# Designing a nanobody against a Panacea domain protein

Our target was the antitoxin SocA-like Panacea domain-containing protein from Lactobacillaceae.

Target sequence: MFSNDDVLKEYLIENGNQYSDSVKEKIKAYLGGRKAVLGISSEQPKFKAVQLANWFRVNNYFARQFDYNVDPITQMQVVKLLYFAYGRFLVKSKKRLFSSPILHLQYGPVVEEVHQQFRGMVVLDPDKPDKQAFEDYNLVSSDAEINDLLQKIDEDYSDYTASGLSRITHRAGSPWSMTEKGKPIKDQLIFDQFTKTEE

Starting nanobody, numbered sequentially like the target: EVQLVESGGGLVQPGGSLRLSCVGSGRFSSPFAVGWYRQAPGQEPEFLARISRRGYTKYADSVKGRFTISRDLAKSTVYLQMDYLKPEDTAVYYCNAYTGGFGGSAWGQGTQVTVSS

Backbone model:
Amino acid sequence: MFSNDDVLKEYLIENGNQYSDSVKEKIKAYLGGRKAVLGISSEQPKFKAVQLANWFRVNNYFARQFDYNVDPITQMQVVKLLYFAYGRFLVKSKKRLFSSPILHLQYGPVVEEVHQQFRGMVVLDPDKPDKQAFEDYNLVSSDAEINDLLQKIDEDYSDYTASGLSRITHRAGSPWSMTEKGKPIKDQLIFDQFTKTEE
Amino acid sequence: EVQLVESGGGLVQPGGSLRLSCVGSGRFSSPFAVGWYRQAPGQEPEFLARISRRGYTKYADSVKGRFTISRDLAKSTVYLQMDYLKPEDTAVYYCNAYTGGFGGSAWGQGTQVTVSS
């Protein structure tokens, strides 16, 4: 049975050149201190966090084709939607949705891989997403369990502004509030929080 | 497998009403939009109404004021309420759902509406 450290080591090998030295040190400390979450599979996630982000980008684009009241999605909306998806999947399916760390940043939990990919961008797709985003959308959509999860997350949260999502994640006792600034949010905290909300 | 199912068609007198239903399953249980179309024999399909996932509606001028599209998200169902029906409304009525992913869209099998004395 694979350890949680094996999953995170593979993530760093695959993605380490994207990170600053400071971020790399925080991820290494997380790996060294990470403990197995009880009842959670060590199975590697099917998709990278960026592929799941691309699902939300393309989903938003398609929604905008039929509803002019839908605004183009922002980076901060995407990273928070991914946080909620991660927590819900962790509880419901007993598996990790993606390998990227989720960090405590000033404006809430942030999926590091996605934040790095879209660094400097606020609105992700004022026009049409790129070809890679559509390919990832189609691939992720082909997995019924994950597609259903992401559709539910979109239904529950897509009408919130980034500030609205921040208020939800900043509540006292939340995983974000219990994590030191700049540090990865532990899976156990996320699991415990989403266990309460999924009941 | 059947992904969209229309129902509620039938025979009705002029001035009468019918409510059509379109039930989606699988990946069509929560589409980006659902539209209603109709086709009379020997004619091209005519757009009637569309409702987006978030409730934005659009109607063809030919049916504004007589037809109302609505949805029940819990039942994955979109309705077309048709009032003040006329003989020229006689057609097979189809729903169409847009998902944006693989396949893009789907059509139901159609339901016959006949407006006659």

Every structure and binding effect here is a model prediction, and experiments might disagree.

## S30K/S52V

Modelled with the target, S30K/S52V seemed a far weaker binder than the starting design. The binder's Ser30 had hydrogen-bonded to the target's Glu155, while Ser52 lay against target Phe66 and hydrogen-bonded to Asp67. Valine lacks that hydroxyl, but with no reliable pose, we could blame neither substitution alone.

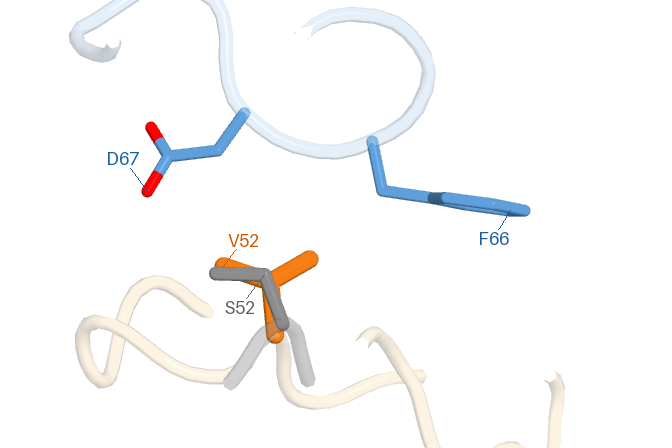
S52V beside target Phe66 and Asp67, with the old side chain gray, the new one orange and target residues blue. Throughout, dashed lines are the polar contacts of just the one model drawn; the text follows the consensus of the predictions, so the two can differ.

## Y98R/T99S

With Y98R/T99S, predicted affinity fell sharply below the current lead, still our starting design. The binder's Tyr98 had rested on target Phe66, and Thr99's backbone had hydrogen-bonded to target Tyr137. The variant found no convincing pose, perhaps because a charge replaced an aromatic partner.

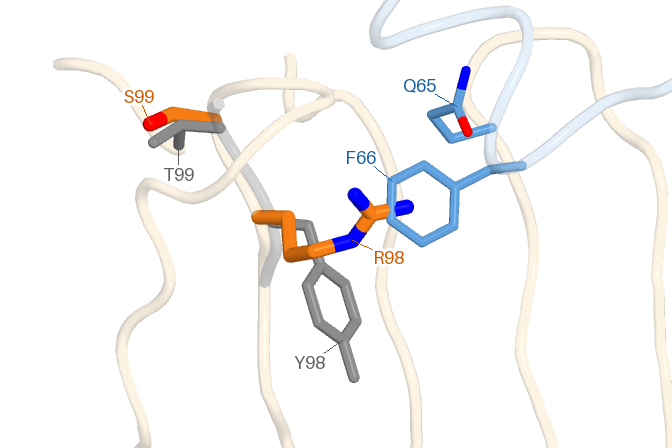
Y98R/T99S laid onto the earlier design's pose, near target Gln65 and Phe66.

## Y56N

Judged against the current lead, Y56N had a firmer predicted hold. Tyrosine had leaned on the target's Asp67 and Tyr68. Asparagine kept touching Tyr68 and hydrogen-bonded to Asp67, Tyr68 and Asn69, while the binder's Arg54 gained contacts with that loop. A compact amide apparently suited this polar stretch, and we carried it forward.

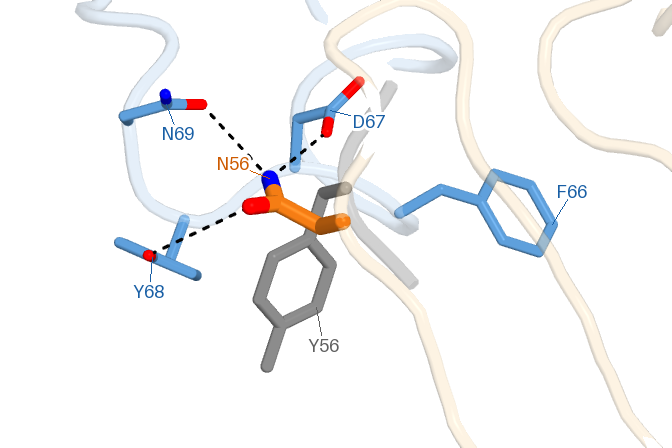
Y56N with target Phe66, Asp67, Tyr68 and Asn69.

## S30R/F32Y

With S30R/F32Y in place, the hold was expected to tighten. Arg30 traded serine's hydrogen bond for packing against target Glu155 and a salt bridge to Asp154. Tyr32 kept phenylalanine's seat on target Asn59, Phe62, Ala63 and Phe66, adding hydrogen bonds to Asn59 and Tyr137. Either could have helped, and both joined the current lead.

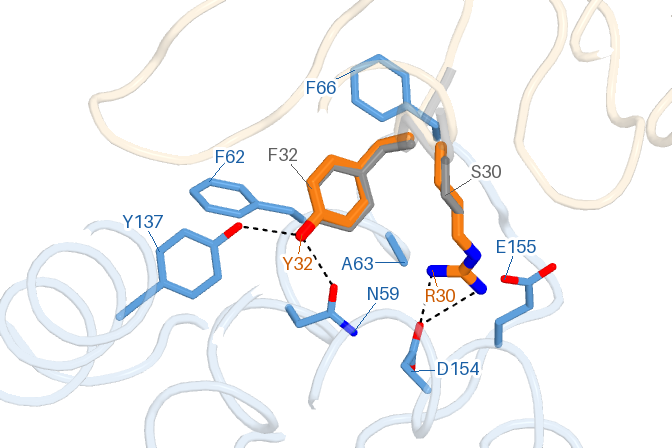
S30R/F32Y among target Asn59, Phe62, Phe66, Tyr137, Asp154 and Glu155.

## S29R/Y98F/T99L

In silico, the affinity of S29R/Y98F/T99L improved over the current lead. Arg29 grazed target Ser141 and Asn147, where serine had made no steady contact. Phe98 sat on target Phe62 and Phe66 as tyrosine had, and Leu99, like threonine by then, only brushed target Tyr137. These contacts hardly explained the gain, but all three substitutions stayed.

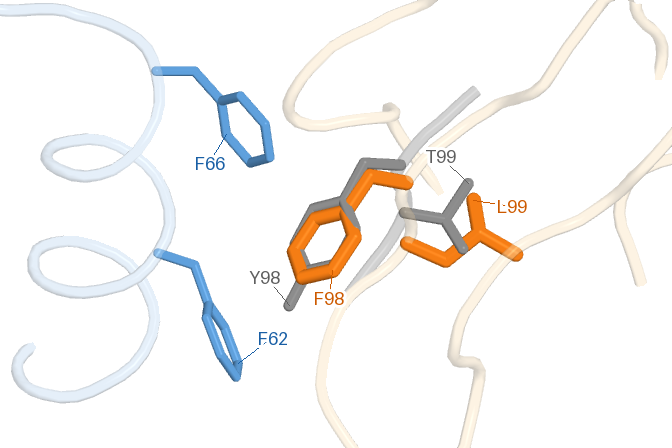
Y98F/T99L with target Phe62 and Phe66.

## R53T/N56S/G101R

In the presence of R53T/N56S/G101R, predicted binding appeared greatly diminished, and no dependable pose emerged. The binder's Arg53 had hydrogen-bonded to target Asn59 and Gln151 and paired with Asp154, Asn56 had bonded to the target's Asp67 loop, and Gly101 had skimmed target Phe62, Tyr137 and Asn138. Shorter side chains at 53 and 56 may have fallen short, or Arg101 may have crowded the interface.

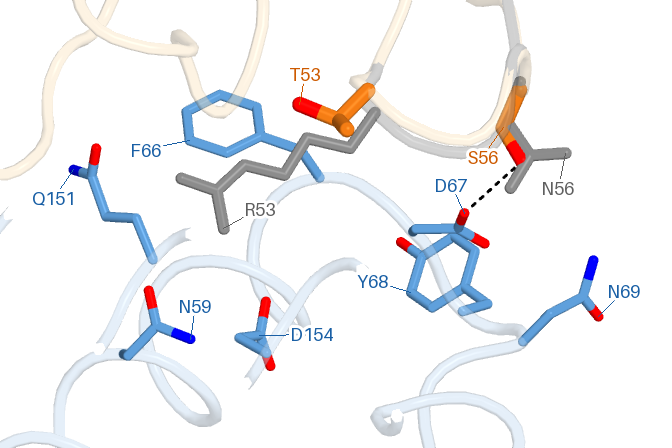
R53T/N56S near target Asn59, Asp67, Tyr68, Asn69, Gln151 and Asp154.

## F102N

The modelled F102N variant seemed about as strong a binder as the current lead. Asparagine preserved phenylalanine's packing and backbone hydrogen bond with target Asn138, and added a side-chain bond to it. That extra bond brought no evident benefit, so we kept phenylalanine.

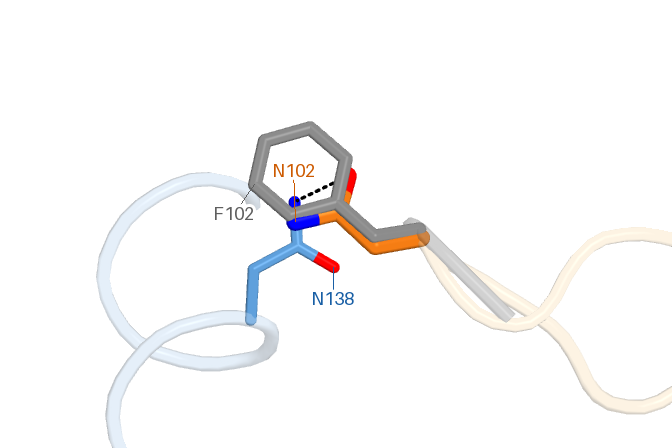
F102N beside target Asn138.

## R30Y/F98L

For R30Y/F98L, computed affinity dropped far below the current lead, with no trustworthy pose. Tyrosine could not reproduce Arg30's salt bridge to target Asp154, and leucine lacked the ring Phe98 had offered target Phe62 and Phe66. Either loss might have mattered.

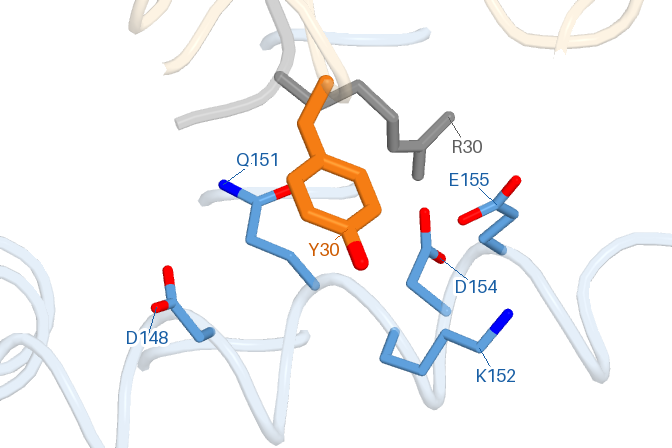
R30Y near target Asp148, Gln151, Lys152, Asp154 and Glu155.

## S52F/F98S

Against the current lead, the predicted hold of S52F/F98S was much looser, and its placement uncertain. Both original binder residues had touched target Phe66. Plausibly, a bulky ring fitted poorly where Ser52 had bonded to target Asp67, while serine at 98 left the target's aromatic patch uncovered.

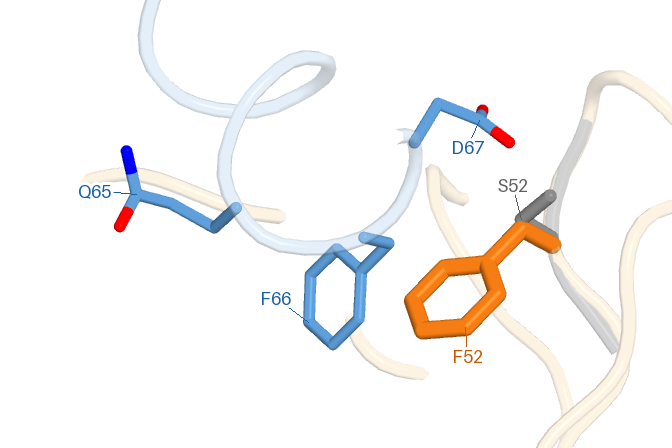
S52F laid onto the earlier design's pose, near target Gln65, Phe66 and Asp67.

## R53K/G101P/F102Y

Given R53K/G101P/F102Y, the hold was predicted to loosen greatly. Lys53 only grazed Arg53's former target partners, Asn59, Gln151 and Asp154. Pro101 pressed on target Phe62 and Tyr137, which glycine had skimmed, and Tyr102 left target Asn138 for Ser141 and Ser142. The binder also lost Arg30's salt bridge and Arg54's contacts with target Asn69. Positive charge alone may not replace arginine's branched hydrogen-bonding group, although lysine was never tested separately.

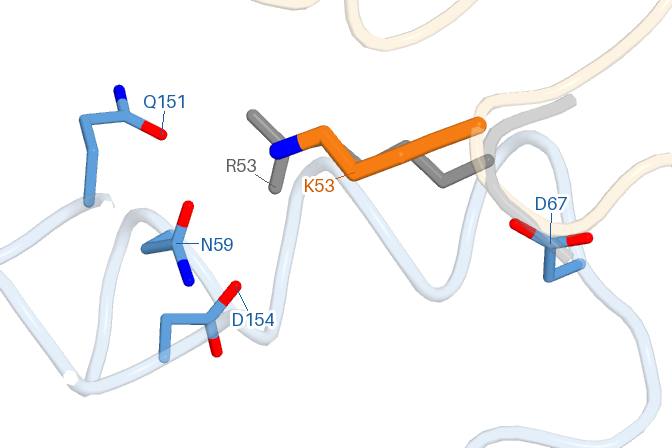
R53K with target Asn59, Asp67, Gln151 and Asp154.

## R30H/A33W

In silico, the affinity of R30H/A33W declined steeply from the current lead, and the complex had no credible pose. Histidine, shorter and usually neutral, was unlikely to preserve Arg30's salt bridge to target Asp154. Tryptophan may also have been too large where the binder's Ala33 had nestled against target Phe66.

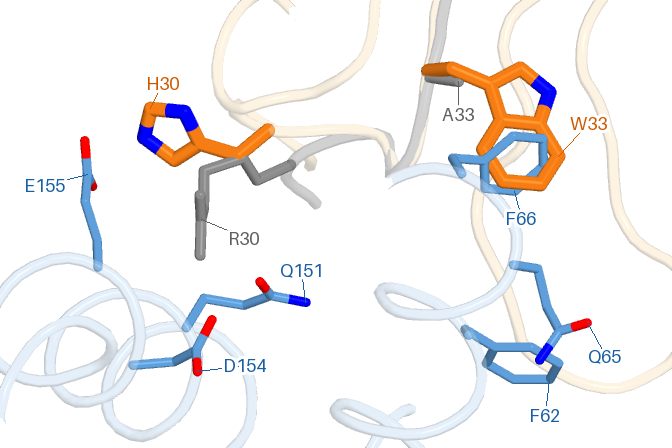
R30H/A33W laid onto the earlier design's pose, near target Phe62, Phe66, Asp154 and Glu155.

## F102N/G103W

With F102N/G103W present, modelled binding appeared enhanced. Asn102 again bonded to target Asn138. Where Gly103 had made no steady contact, tryptophan spread across target Asn138, Ser141 and Ser142. Since F102N alone had changed little, the gain probably came from this broad ring covering more of the helix. We carried both forward.

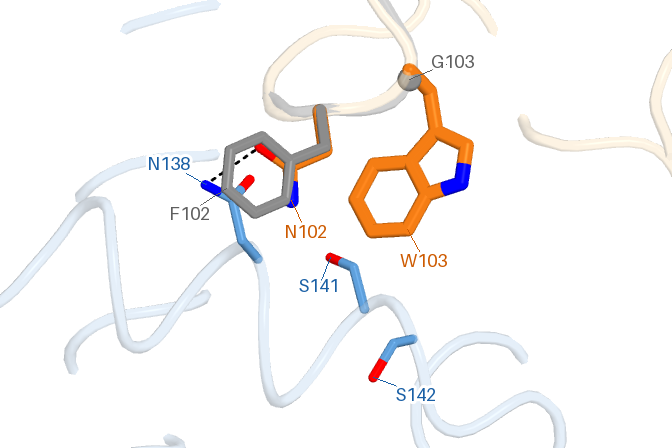
F102N/G103W with target Asn138, Ser141 and Ser142.

## S52N

Modelled in the complex, S52N seemed a far weaker binder than the current lead. Asparagine bonded to the backbone of target Phe66, but gave up serine's packing there and its bond to Asp67. The binder's Arg54 also lost contacts with target Asp67 and Val70. This lone substitution suggested that even modest extra bulk unsettled the loop, consistent with the valine and phenylalanine variants.

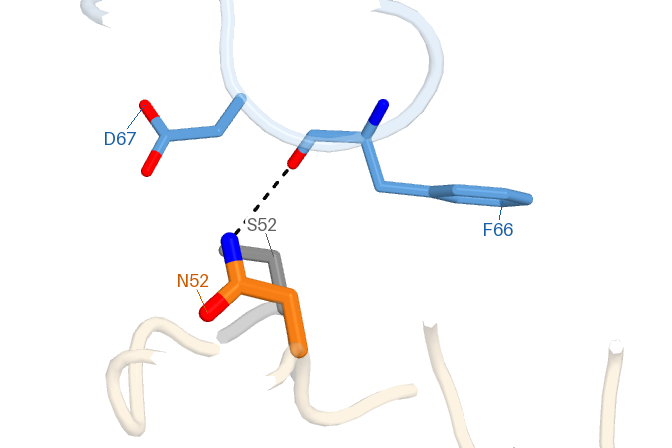
S52N beside target Phe66 and Asp67.

## L99G

With L99G, predicted affinity decreased relative to the current lead. Both residues merely brushed target Tyr137, so direct contacts explained little. Elsewhere, the binder's Arg29 lost a hydrogen bond to target Ser141's backbone, and Arg54 stopped packing against target Asn69. Glycine's flexibility may have loosened the binder's loops.

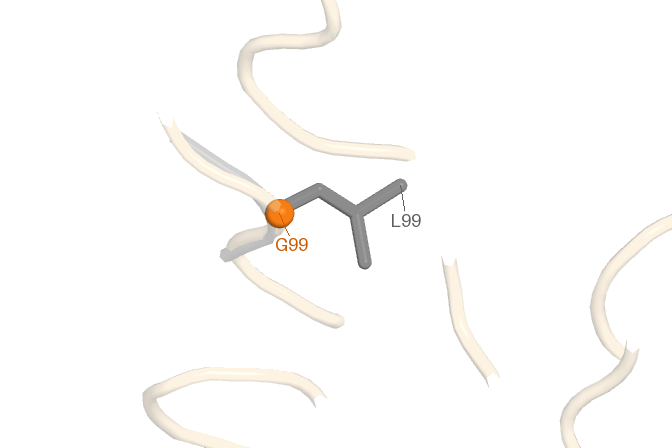
L99G, with no target residue close enough to be drawn.

## Y32W/R54D

Compared with the current lead, Y32W/R54D had a far looser computed hold and no reliable pose. Tryptophan was bulkier than Tyr32 and lacked the hydroxyl suited to target Asn59 and Tyr137. Arg54 had lain along target Asp67, Asn69 and Val70 and formed a salt bridge with Asp159, an acidic setting likely to repel aspartate. We could not separate these effects.

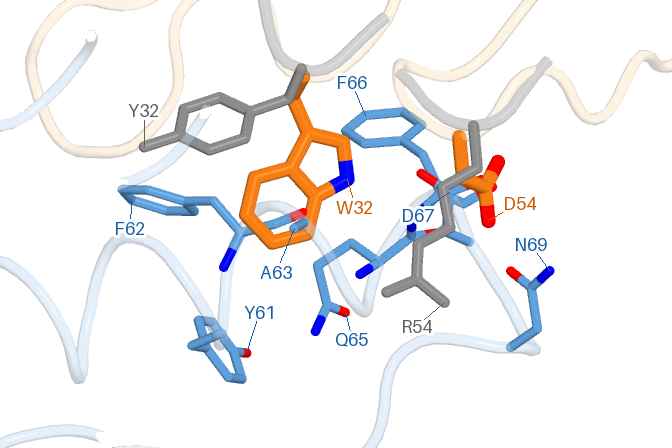
Y32W/R54D laid onto the earlier design's pose, near target Phe62, Ala63, Phe66, Asp67 and Asn69.

## What this target wants

Our best design carried S29R/S30R/F32Y/Y56N/Y98F/T99L/F102N/G103W. It was predicted to bind far better than the start, with a confidently modelled interface.

Final sequence: EVQLVESGGGLVQPGGSLRLSCVGSGRFRRPYAVGWYRQAPGQEPEFLARISRRGNTKYADSVKGRFTISRDLAKSTVYLQMDYLKPEDTAVYYCNAFLGGNWGSAWGQGTQVTVSS

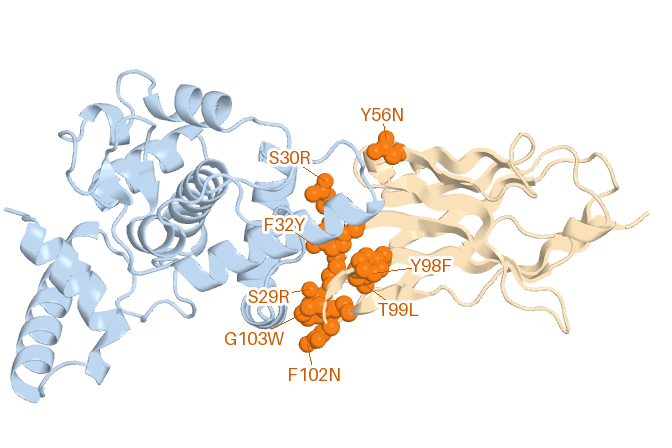
The final complex, with the target pale blue, the binder pale orange and side chains that differ from the start as orange spheres.

The predictions favored an aromatic core, with the binder's Tyr32 and Phe98 covering target Phe62 and Phe66, and small Ala33 and Ser52 alongside. Around it they favored arginines facing the target's acids: Arg30 and Arg53 at Asp154, and Arg54 at Asp159. The binder's Asn56 suited the target loop from Asp67 to Asn69, while Trp103 added coverage at target Asn138, Ser141 and Ser142. Binder position 102 accepted phenylalanine or asparagine.

The clearest things to avoid, each tested alone, were asparagine at binder position 52 and glycine at 99. Combined substitutions also cautioned, less conclusively, against other bulk at 32, 33 or 52, losing the ring at 98, and replacing the arginines that met the target's acidic residues.